Q: The target is a transcription factor zinc-finger domain-containing protein from Stieleria, or possibly one domain of it: MQCDPCGGELIAIPNRESFQCSNCQRYAFATELDDPAAPIELTGDGVGVCCPKCQVGLQFAVLHDRWRVCFCTACRGYVIDSGCLGVIVHELRAHYRGPDADPVPLNQDELAEQRDCPACAQQMETHPYYGPGTAVINSCSDCKVTWMDHRELASIIRTPGFRHHPDSSLIPVKLNPNPKEIQDRSVETAGKIIVHAATGFIF

The starting minibinder is: SESPIEVLKKAIESFLEAGDKYRALTALNIMVYAIVKKPELLERAEKLVKGYSSDPDRRKIFEKIAQGGVTHKEAIELLKKV

Folding the sequences together gives this model.
């Protein structure tokens, strides 16, 4: 299997769904990088913090042409501003047109998993997503960030249940603050940087 | 008298019998989280589902959680109001 950007050999990573290019060190998957129901455009900017699962650097990305999130190209997980979680999920669910996924029971063993906040390094709370979808996710209340892996967001989007109308005006328009103002906040609050990125439209 | 878990199980069964899988999942997820990590929430979860049919304020709280998109902090704060 060859790396599309550079033609290098892709080497399977043990115990992962991913491959790494032996030449450029990019990560690849047997499937597409993004979920078609949650399309990702990488902005080319590193966040400056590491993925809670993979410990590789997170990248800024635009989710569904509207929301800036932090995205892990090694595992396809998401760090999302907790305050924007609702509008993002409701919009993705409102626009989803594929087949519904059958819900499955919550796996109690997943509630024992521990992940550290990418912003403050303290242990996050591991808890269920409380709406449609059987997903165990992680939250840091101090930094107001939520981690979910690729499979968990996919499940949330596809599970039947409440869906907003696609042309509903539920999503607030919020001007992103000055990028320098974001950087002036402490490193301890890098998750708050994600908040500003996630609530800023592409403008 | 019925335990909080028995009350929650009955509510889950009632939602499933009505074909309401996502509200059944909401009740189940709250119950499982409480049993596994936060036993102090079981009584509040019990009160929430007991009031679903007859208490408009508790029904609004349940519906807010069940629609999805609330943060963990918001869900806990809502449960504490019960």
């Amino acid at each position: 299997m060859q790396c599309d950007p550079c033609g290098g050999e892709l080497i399977a990573i043990p115990n992962r769904e991913s491959f790494q290019c032996s030449n450029c060190q990019r990560y690849a998957f047997a499937t597409e990088l993004d979920d078609p129901a949650a399309p990702i455009e990488l902005t080319g900017d590193g966040v400056g913090v590491c993925c809670p699962k993979c410990q590789v650097g997170l990248q800024f990305a635009v989710l569904h042409d509207r929301w800036r999130v932090c995205f892990c190209t090694a595992c396809r997980g998401y760090v999302i501003d907790s305050g924007c979680l609702g509008v993002i999920v409701h919009e993705l669910r409102a626009h989803y047109r594929g087949p519904d996924a059958d819900p499955v029971p919550l796996n109690q063993d997943e509630l024992a998993e521990q992940r550290d906040c990418p912003a403050c390094a303290q242990q996050m709370e591991t808890h269920p997503y409380y709406g449609p979808g059987t997903a165990v996710i992680n939250s840091c209340s101090d930094c107001k960030v939520t981690w979910m892996d690729h499979r968990e967001l996919a499940s949330i989007i596809r599970t039947p249940g409440f869906r907003h109308h696609p042309d509903s005006s539920l999503i607030p328009v919020k001007l992103n603050p000055n990028p320098k103002e974001i950087q002036d906040r402490s490193v301890e609050t890098a998750g708050k940087i994600i908040v500003h990125a996630a609530t800023g439209f592409i403008f | 008298s019925e335990s909080p878990i028995e009350v929650l199980k009955k509510a889950i069964e009632s939602f499933l019998e009505a074909g309401d899988k996502y509200r059944a999942l909401t009740a189940l997820n709250i119950m499982v989280y409480a049993i596994v990590k936060k036993p102090e929430l079981l009584e509040r979860a019990e009160k929430l589902v007991k009031g679903y049919s007859s208490d408009p304020d508790r029904r609004k709280i349940f519906e807010k959680i069940a629609q999805g998109g609330v943060t963990h902090k918001e869900a806990i704060e809502l449960l504490k109001k019960v």

A: Every structure and binding outcome discussed here is a computational prediction, with nothing measured.

Q: Round one swaps Y22F/A75L into the binder. Y22, on helix 2, rests against target P132, G161 and F162, and A75, on helix 5, against target Y130. What happens?

A: Predicted binding is reduced. The binder shifts, and L75 still meets Y130, but F22 keeps only P132. The tyrosine hydroxyl may help, though paired swaps leave that uncertain. The starting design remains the parent, the best so far, on which each round builds.

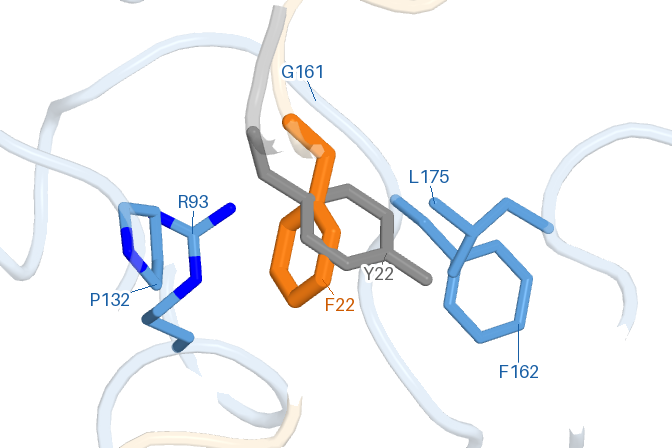
Y22F near target P132, G161 and F162, with the old side chain gray, the new one orange and target residues blue. Each close-up shows one of several predicted models, with close polar atoms joined by dashes; the discussion ignores those that don't recur across predictions.

Q: What about L25Y/T26M, on helix 2? L25 touches target P103, and T26 grazes target Y130.

A: The pair is predicted to weaken binding. Both contacts persist and binder K21 gains a salt bridge to target D102, but binder G69 loses its backbone hydrogen bond to target Y129. The larger side chains may disturb the fit.

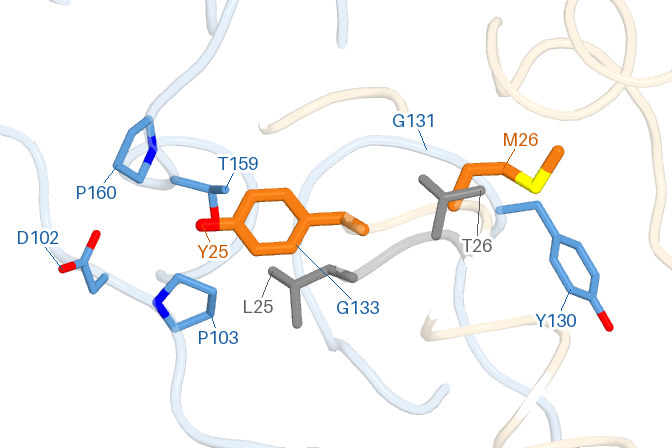
L25Y/T26M with target P103 and Y130.

Q: And G69A/H72Y? Loop residue G69 hydrogen-bonds through its backbone to target G86 and Y129. H72, on helix 5, contacts target E125, H127 and Y130, hydrogen-bonding to the last.

A: That is predicted to be severely damaging, and no reliable complex emerges. Alanine could crowd a close backbone approach, or tyrosine could misfit the histidine's site.

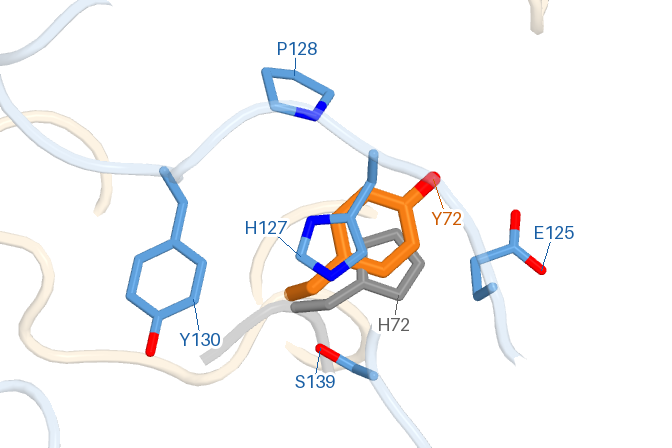
H72Y among target E125, H127 and Y130.

Q: How does A75L fare alone, replacing the small side chain against target Y130?

A: It is predicted to be deleterious. L75 keeps that contact while the binder shifts and its Y33 also reaches Y130. The contacts offer no clear reason for the loss.

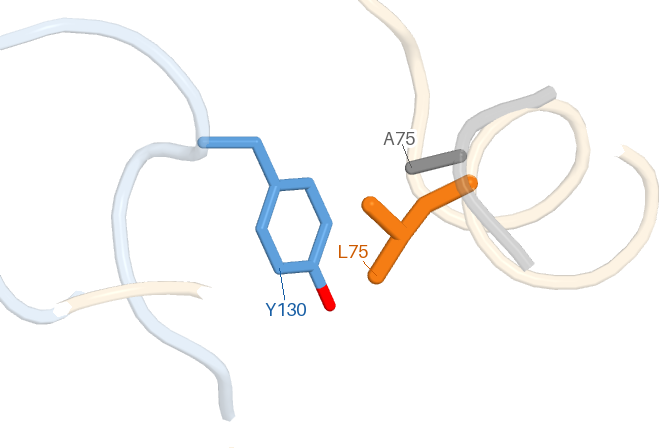
A75L beside target Y130.

Q: Round five is T71S, in the loop before helix 5, where threonine leans on target S82. What follows?

A: Predicted binding is sharply reduced, with no dependable placement of the binder. Why removing a methyl group costs so much here is unclear.

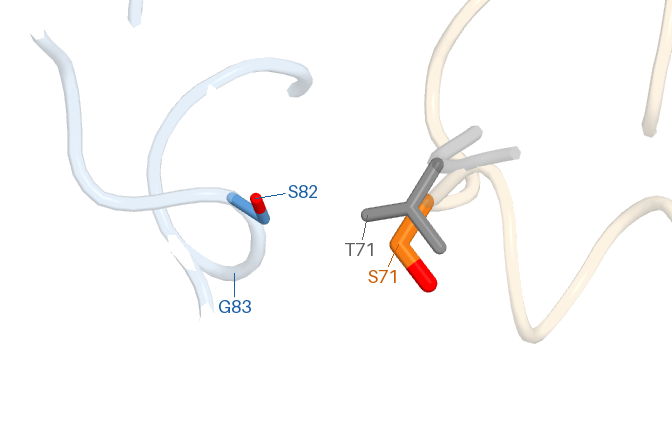
T71S beside target S82 and G83.

Q: Take N29Q/A66T. N29, on helix 2, brushes target L106, P128, Y129 and G133; A66, on helix 4, skims target Y130, G131 and P132.

A: These swaps are predicted to weaken binding. Q29 lies against L106 and P128 and hydrogen-bonds to the backbone of Y129, G131 and G133, while T66 makes no lasting contact. Binder Y22 loses target P132, and binder G69 its bond to Y129, so local gains may come at the expense of neighboring contacts.

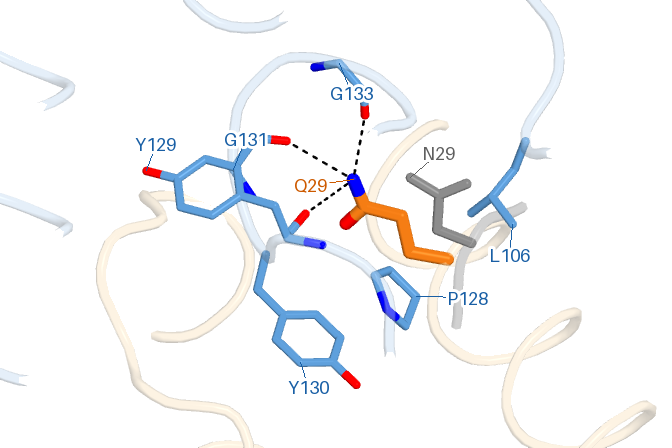
N29Q near target L106, P128, Y129, G131 and G133.

Q: What does A45F do? This helix 3 alanine has no consistent contact with the target.

A: It is predicted to strengthen binding greatly, and becomes the parent. F45 makes no steady contact either, but binder N29 now settles against target L106, hydrogen-bonding to its backbone and to target T134. The ring plausibly acts through the binder's own packing, positioning helix 2 better.

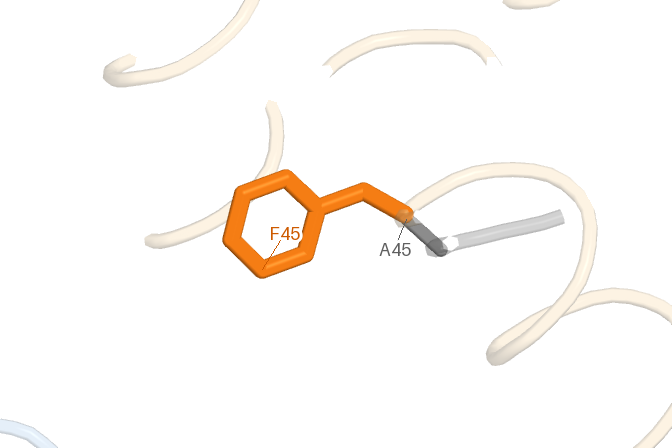
A45F, with no target residue near enough to draw.

Q: Next is R23I/L25N, on helix 2. R23 just reaches target F162, and L25 sits against target P103 and V104.

A: Predicted binding is heavily reduced, and the binder finds no convincing position. A polar asparagine may suit that nonpolar patch poorly, but losing the arginine could also matter.

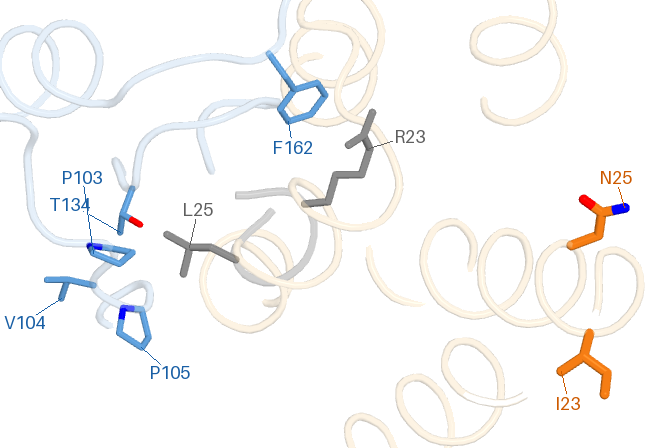
R23I/L25N laid onto the parent's pose, near target P103, V104 and F162.

Q: And H72Y alone? The histidine still lies against target E125, H127 and Y130, with its hydrogen bond to Y130.

A: The swap is predicted to be highly deleterious. Y72 touches the same residues without the hydrogen bond, suggesting that the site needs histidine's compact ring and polar nitrogens. This swap might also account for round three.

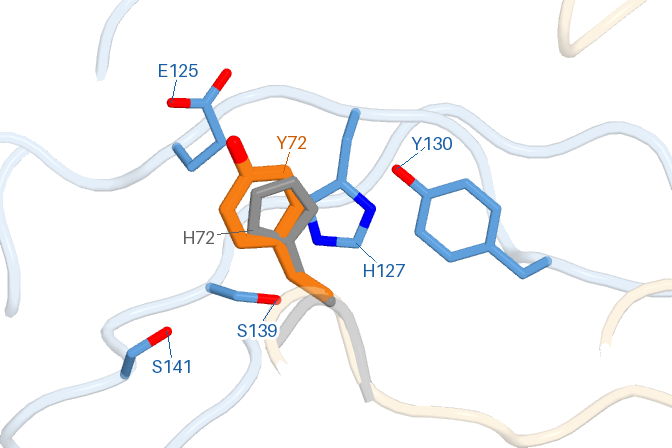
H72Y with target E125, H127, Y130 and S139.

Q: Round ten repeats T71S, at the contact with target S82, now with F45 present. How does it do?

A: This time predicted binding is improved, and S71 joins the parent. It keeps S82, and binder G69 regains a backbone hydrogen bond with target G86. Serine may let the loop settle closer, but given round five, any benefit seems to depend on F45.

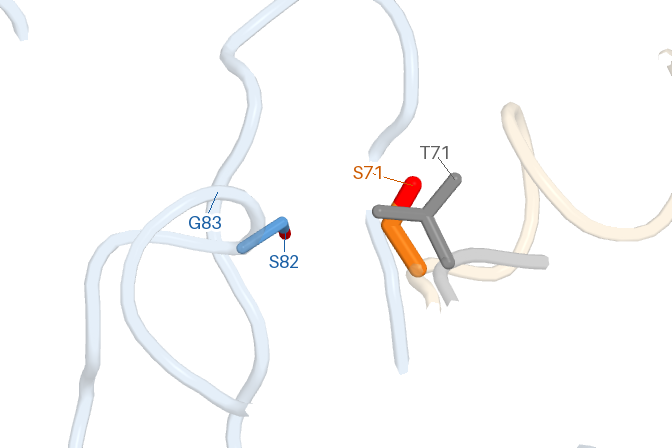
T71S next to target S82 and G83.

Q: What about R59Q/E63W, on helix 4, where neither residue steadily touches the target?

A: They are predicted to weaken binding substantially. Q59 stays unengaged and W63 reaches target L170, but the binder moves and its S71 leaves target S82. The new contact may draw it out of a better position.

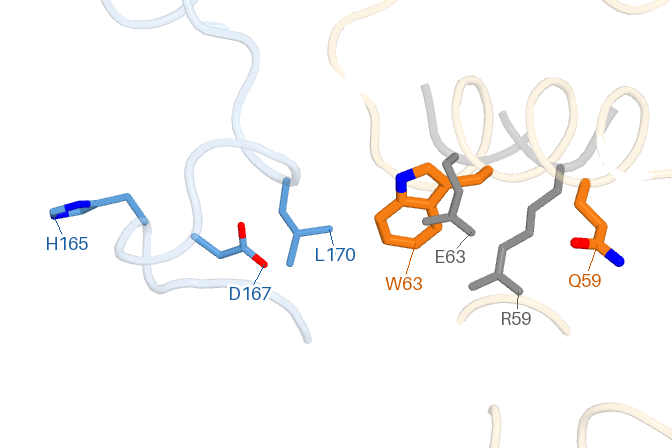
R59Q/E63W near target H165, D167 and L170.

Q: Consider L28I/K73W. L28, on helix 2, rests on target P105, and K73, on helix 5, is close to the like charge of target K144.

A: The combination is predicted to be damaging. W73 lies against target S141 and K144, but the binder shifts and I28 only grazes P105. Losing leucine's reach may outweigh any relief from repulsion, though neither swap is isolated.

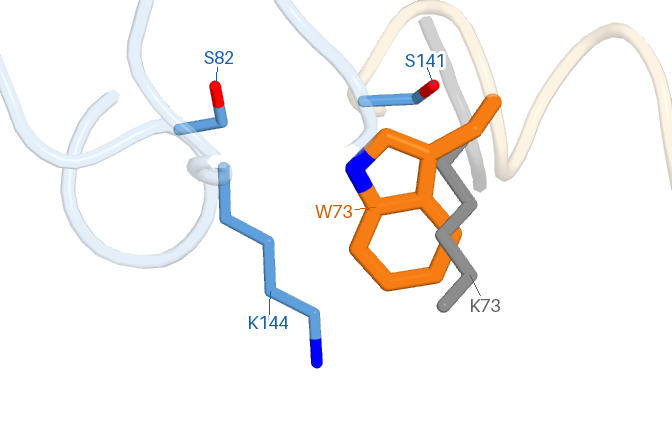
K73W near target S141 and K144.

Q: And K37H? This helix 2 lysine lies along target L111, hydrogen-bonds to the backbone of target L111 and T126, and forms a salt bridge with target E125.

A: Predicted binding is greatly reduced. H37 retains the L111 interactions but loses T126 and E125, and the binder shifts. Shorter and mostly uncharged, histidine probably cannot span the site as lysine does.

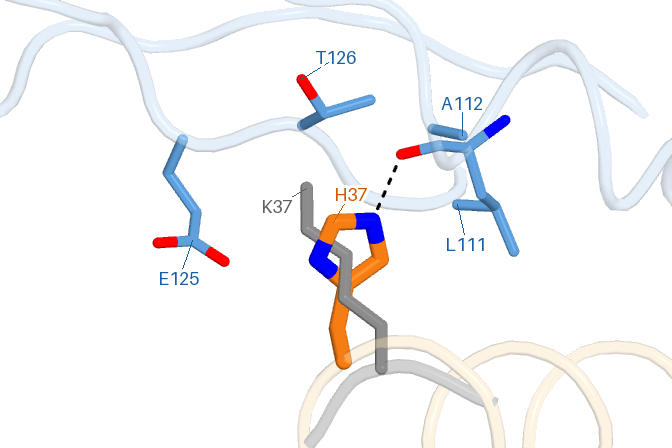
K37H with target L111, E125 and T126.

Q: Round fourteen is K21R/K38E. K21, on helix 2, touches target P103, and loop residue K38 has a salt bridge to target E125. What is the result?

A: The pair is predicted to be very damaging, leaving no trustworthy complex. Glutamate at 38 would face another negative charge, a likely cause, although R21 may contribute.

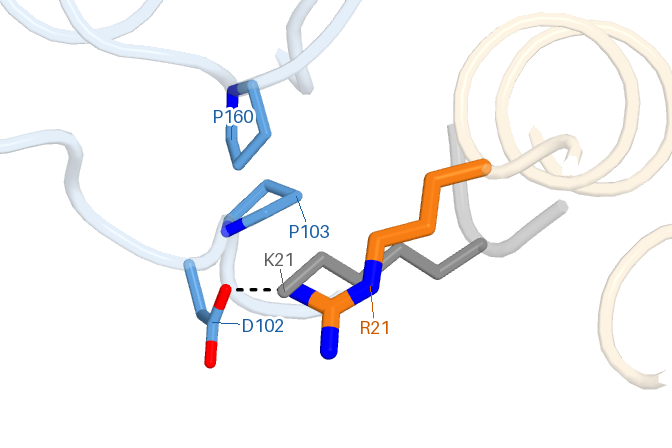
K21R near target D102, P103 and P160.

Q: How about L25I/A75L? L25 contacts target P103 and G133, and A75 target Y130.

A: Together they are predicted to be beneficial, and both enter the parent. I25 keeps P103 and L75 keeps Y130. The binder shifts: its T26 hydrogen-bonds to the backbone of target G131, and its G68 backbone to target H90, while its I65 and H72 stop packing against Y130. A75L alone is unfavorable in round four, so its fit may depend on I25, F45 or S71.

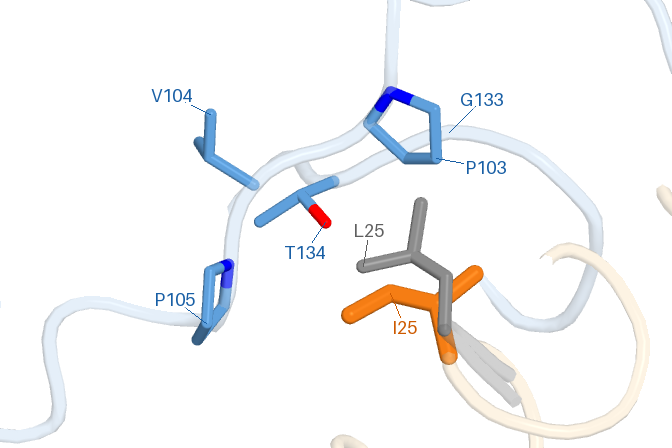
L25I beside target P103, V104 and G133.

Q: Then Y22M/L75I? Y22 spreads over target P132, P160, G161 and F162, and L75 meets target Y130.

A: That is predicted to weaken binding markedly. I75 keeps Y130, but M22 retains only P132, and the bonds from binder T26 to target G131 and binder G69 to target G86 disappear. As in round one, replacing tyrosine narrows its contact, but position 75 changes both times too.

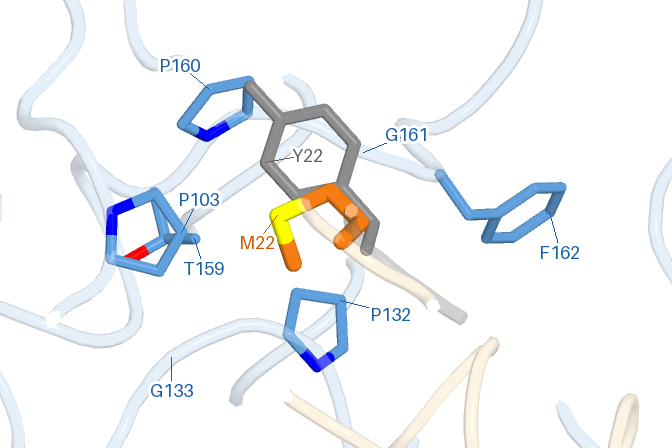
Y22M near target P132, P160, G161 and F162.

Q: And K21S, where the lysine now forms a salt bridge with target D102?

A: It is predicted to be deleterious, so the parent stands. The binder shifts, S21 meets target V187, and binder N29 loses its bond to the backbone of target L106. The salt bridge may help hold helix 2 in place.

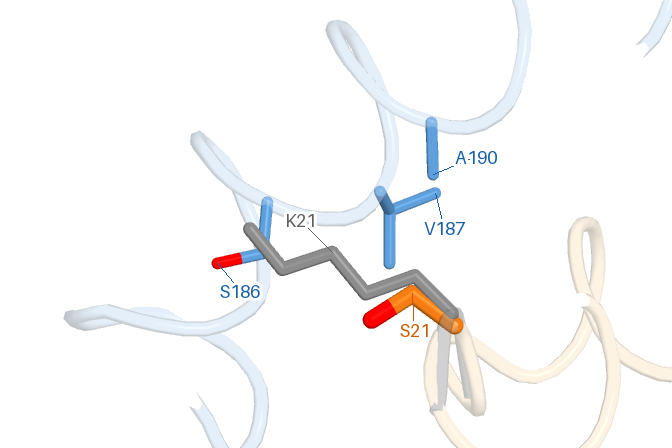
K21S near target S186, V187 and A190.

Q: Which design comes out best?

A: The round fifteen design, carrying L25I/A45F/T71S/A75L. Its predicted binding is much improved over the start, and its interface is modelled with confidence: SESPIEVLKKAIESFLEAGDKYRAITALNIMVYAIVKKPELLERFEKLVKGYSSDPDRRKIFEKIAQGGVSHKELIELLKKV

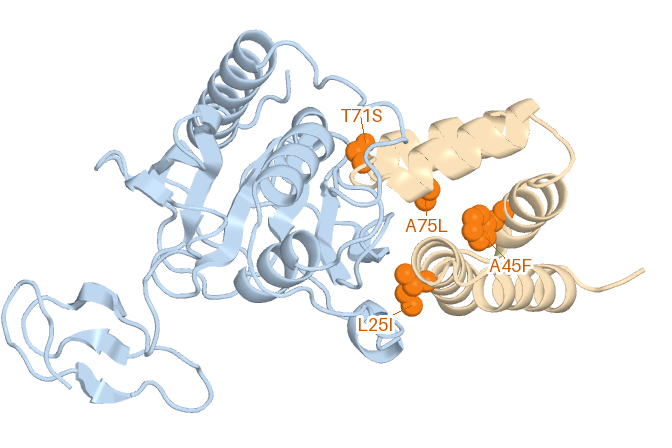
The final complex, with the target pale blue, the binder pale orange and the changed side chains as orange spheres.

Q: What does this target want from a binder?

A: Along binder helix 2, the predictions favor lysine at 21 facing target D102, and lysines at 37 and 38 facing target E125. They favor tyrosine at 22 over target P132 and P160 to F162, aliphatic side chains at 25 and 28 against target P103 and P105, and asparagine at 29 bonding to target L106 and T134. Binder Y33 and V36 also cover target L111, though neither is varied.

Further along the binder, they favor keeping G68 and G69 for backbone bonds, and H72 for its hydrogen bond to target Y130. Phenylalanine at 45 appears to help indirectly, while serine at 71 and leucine at 75 are favored only alongside other swaps.

The predictions argue against histidine at 37 and tyrosine at 72 and, less certainly, against an acid at 38, a polar residue at 25, or added bulk that gains a contact while displacing established ones.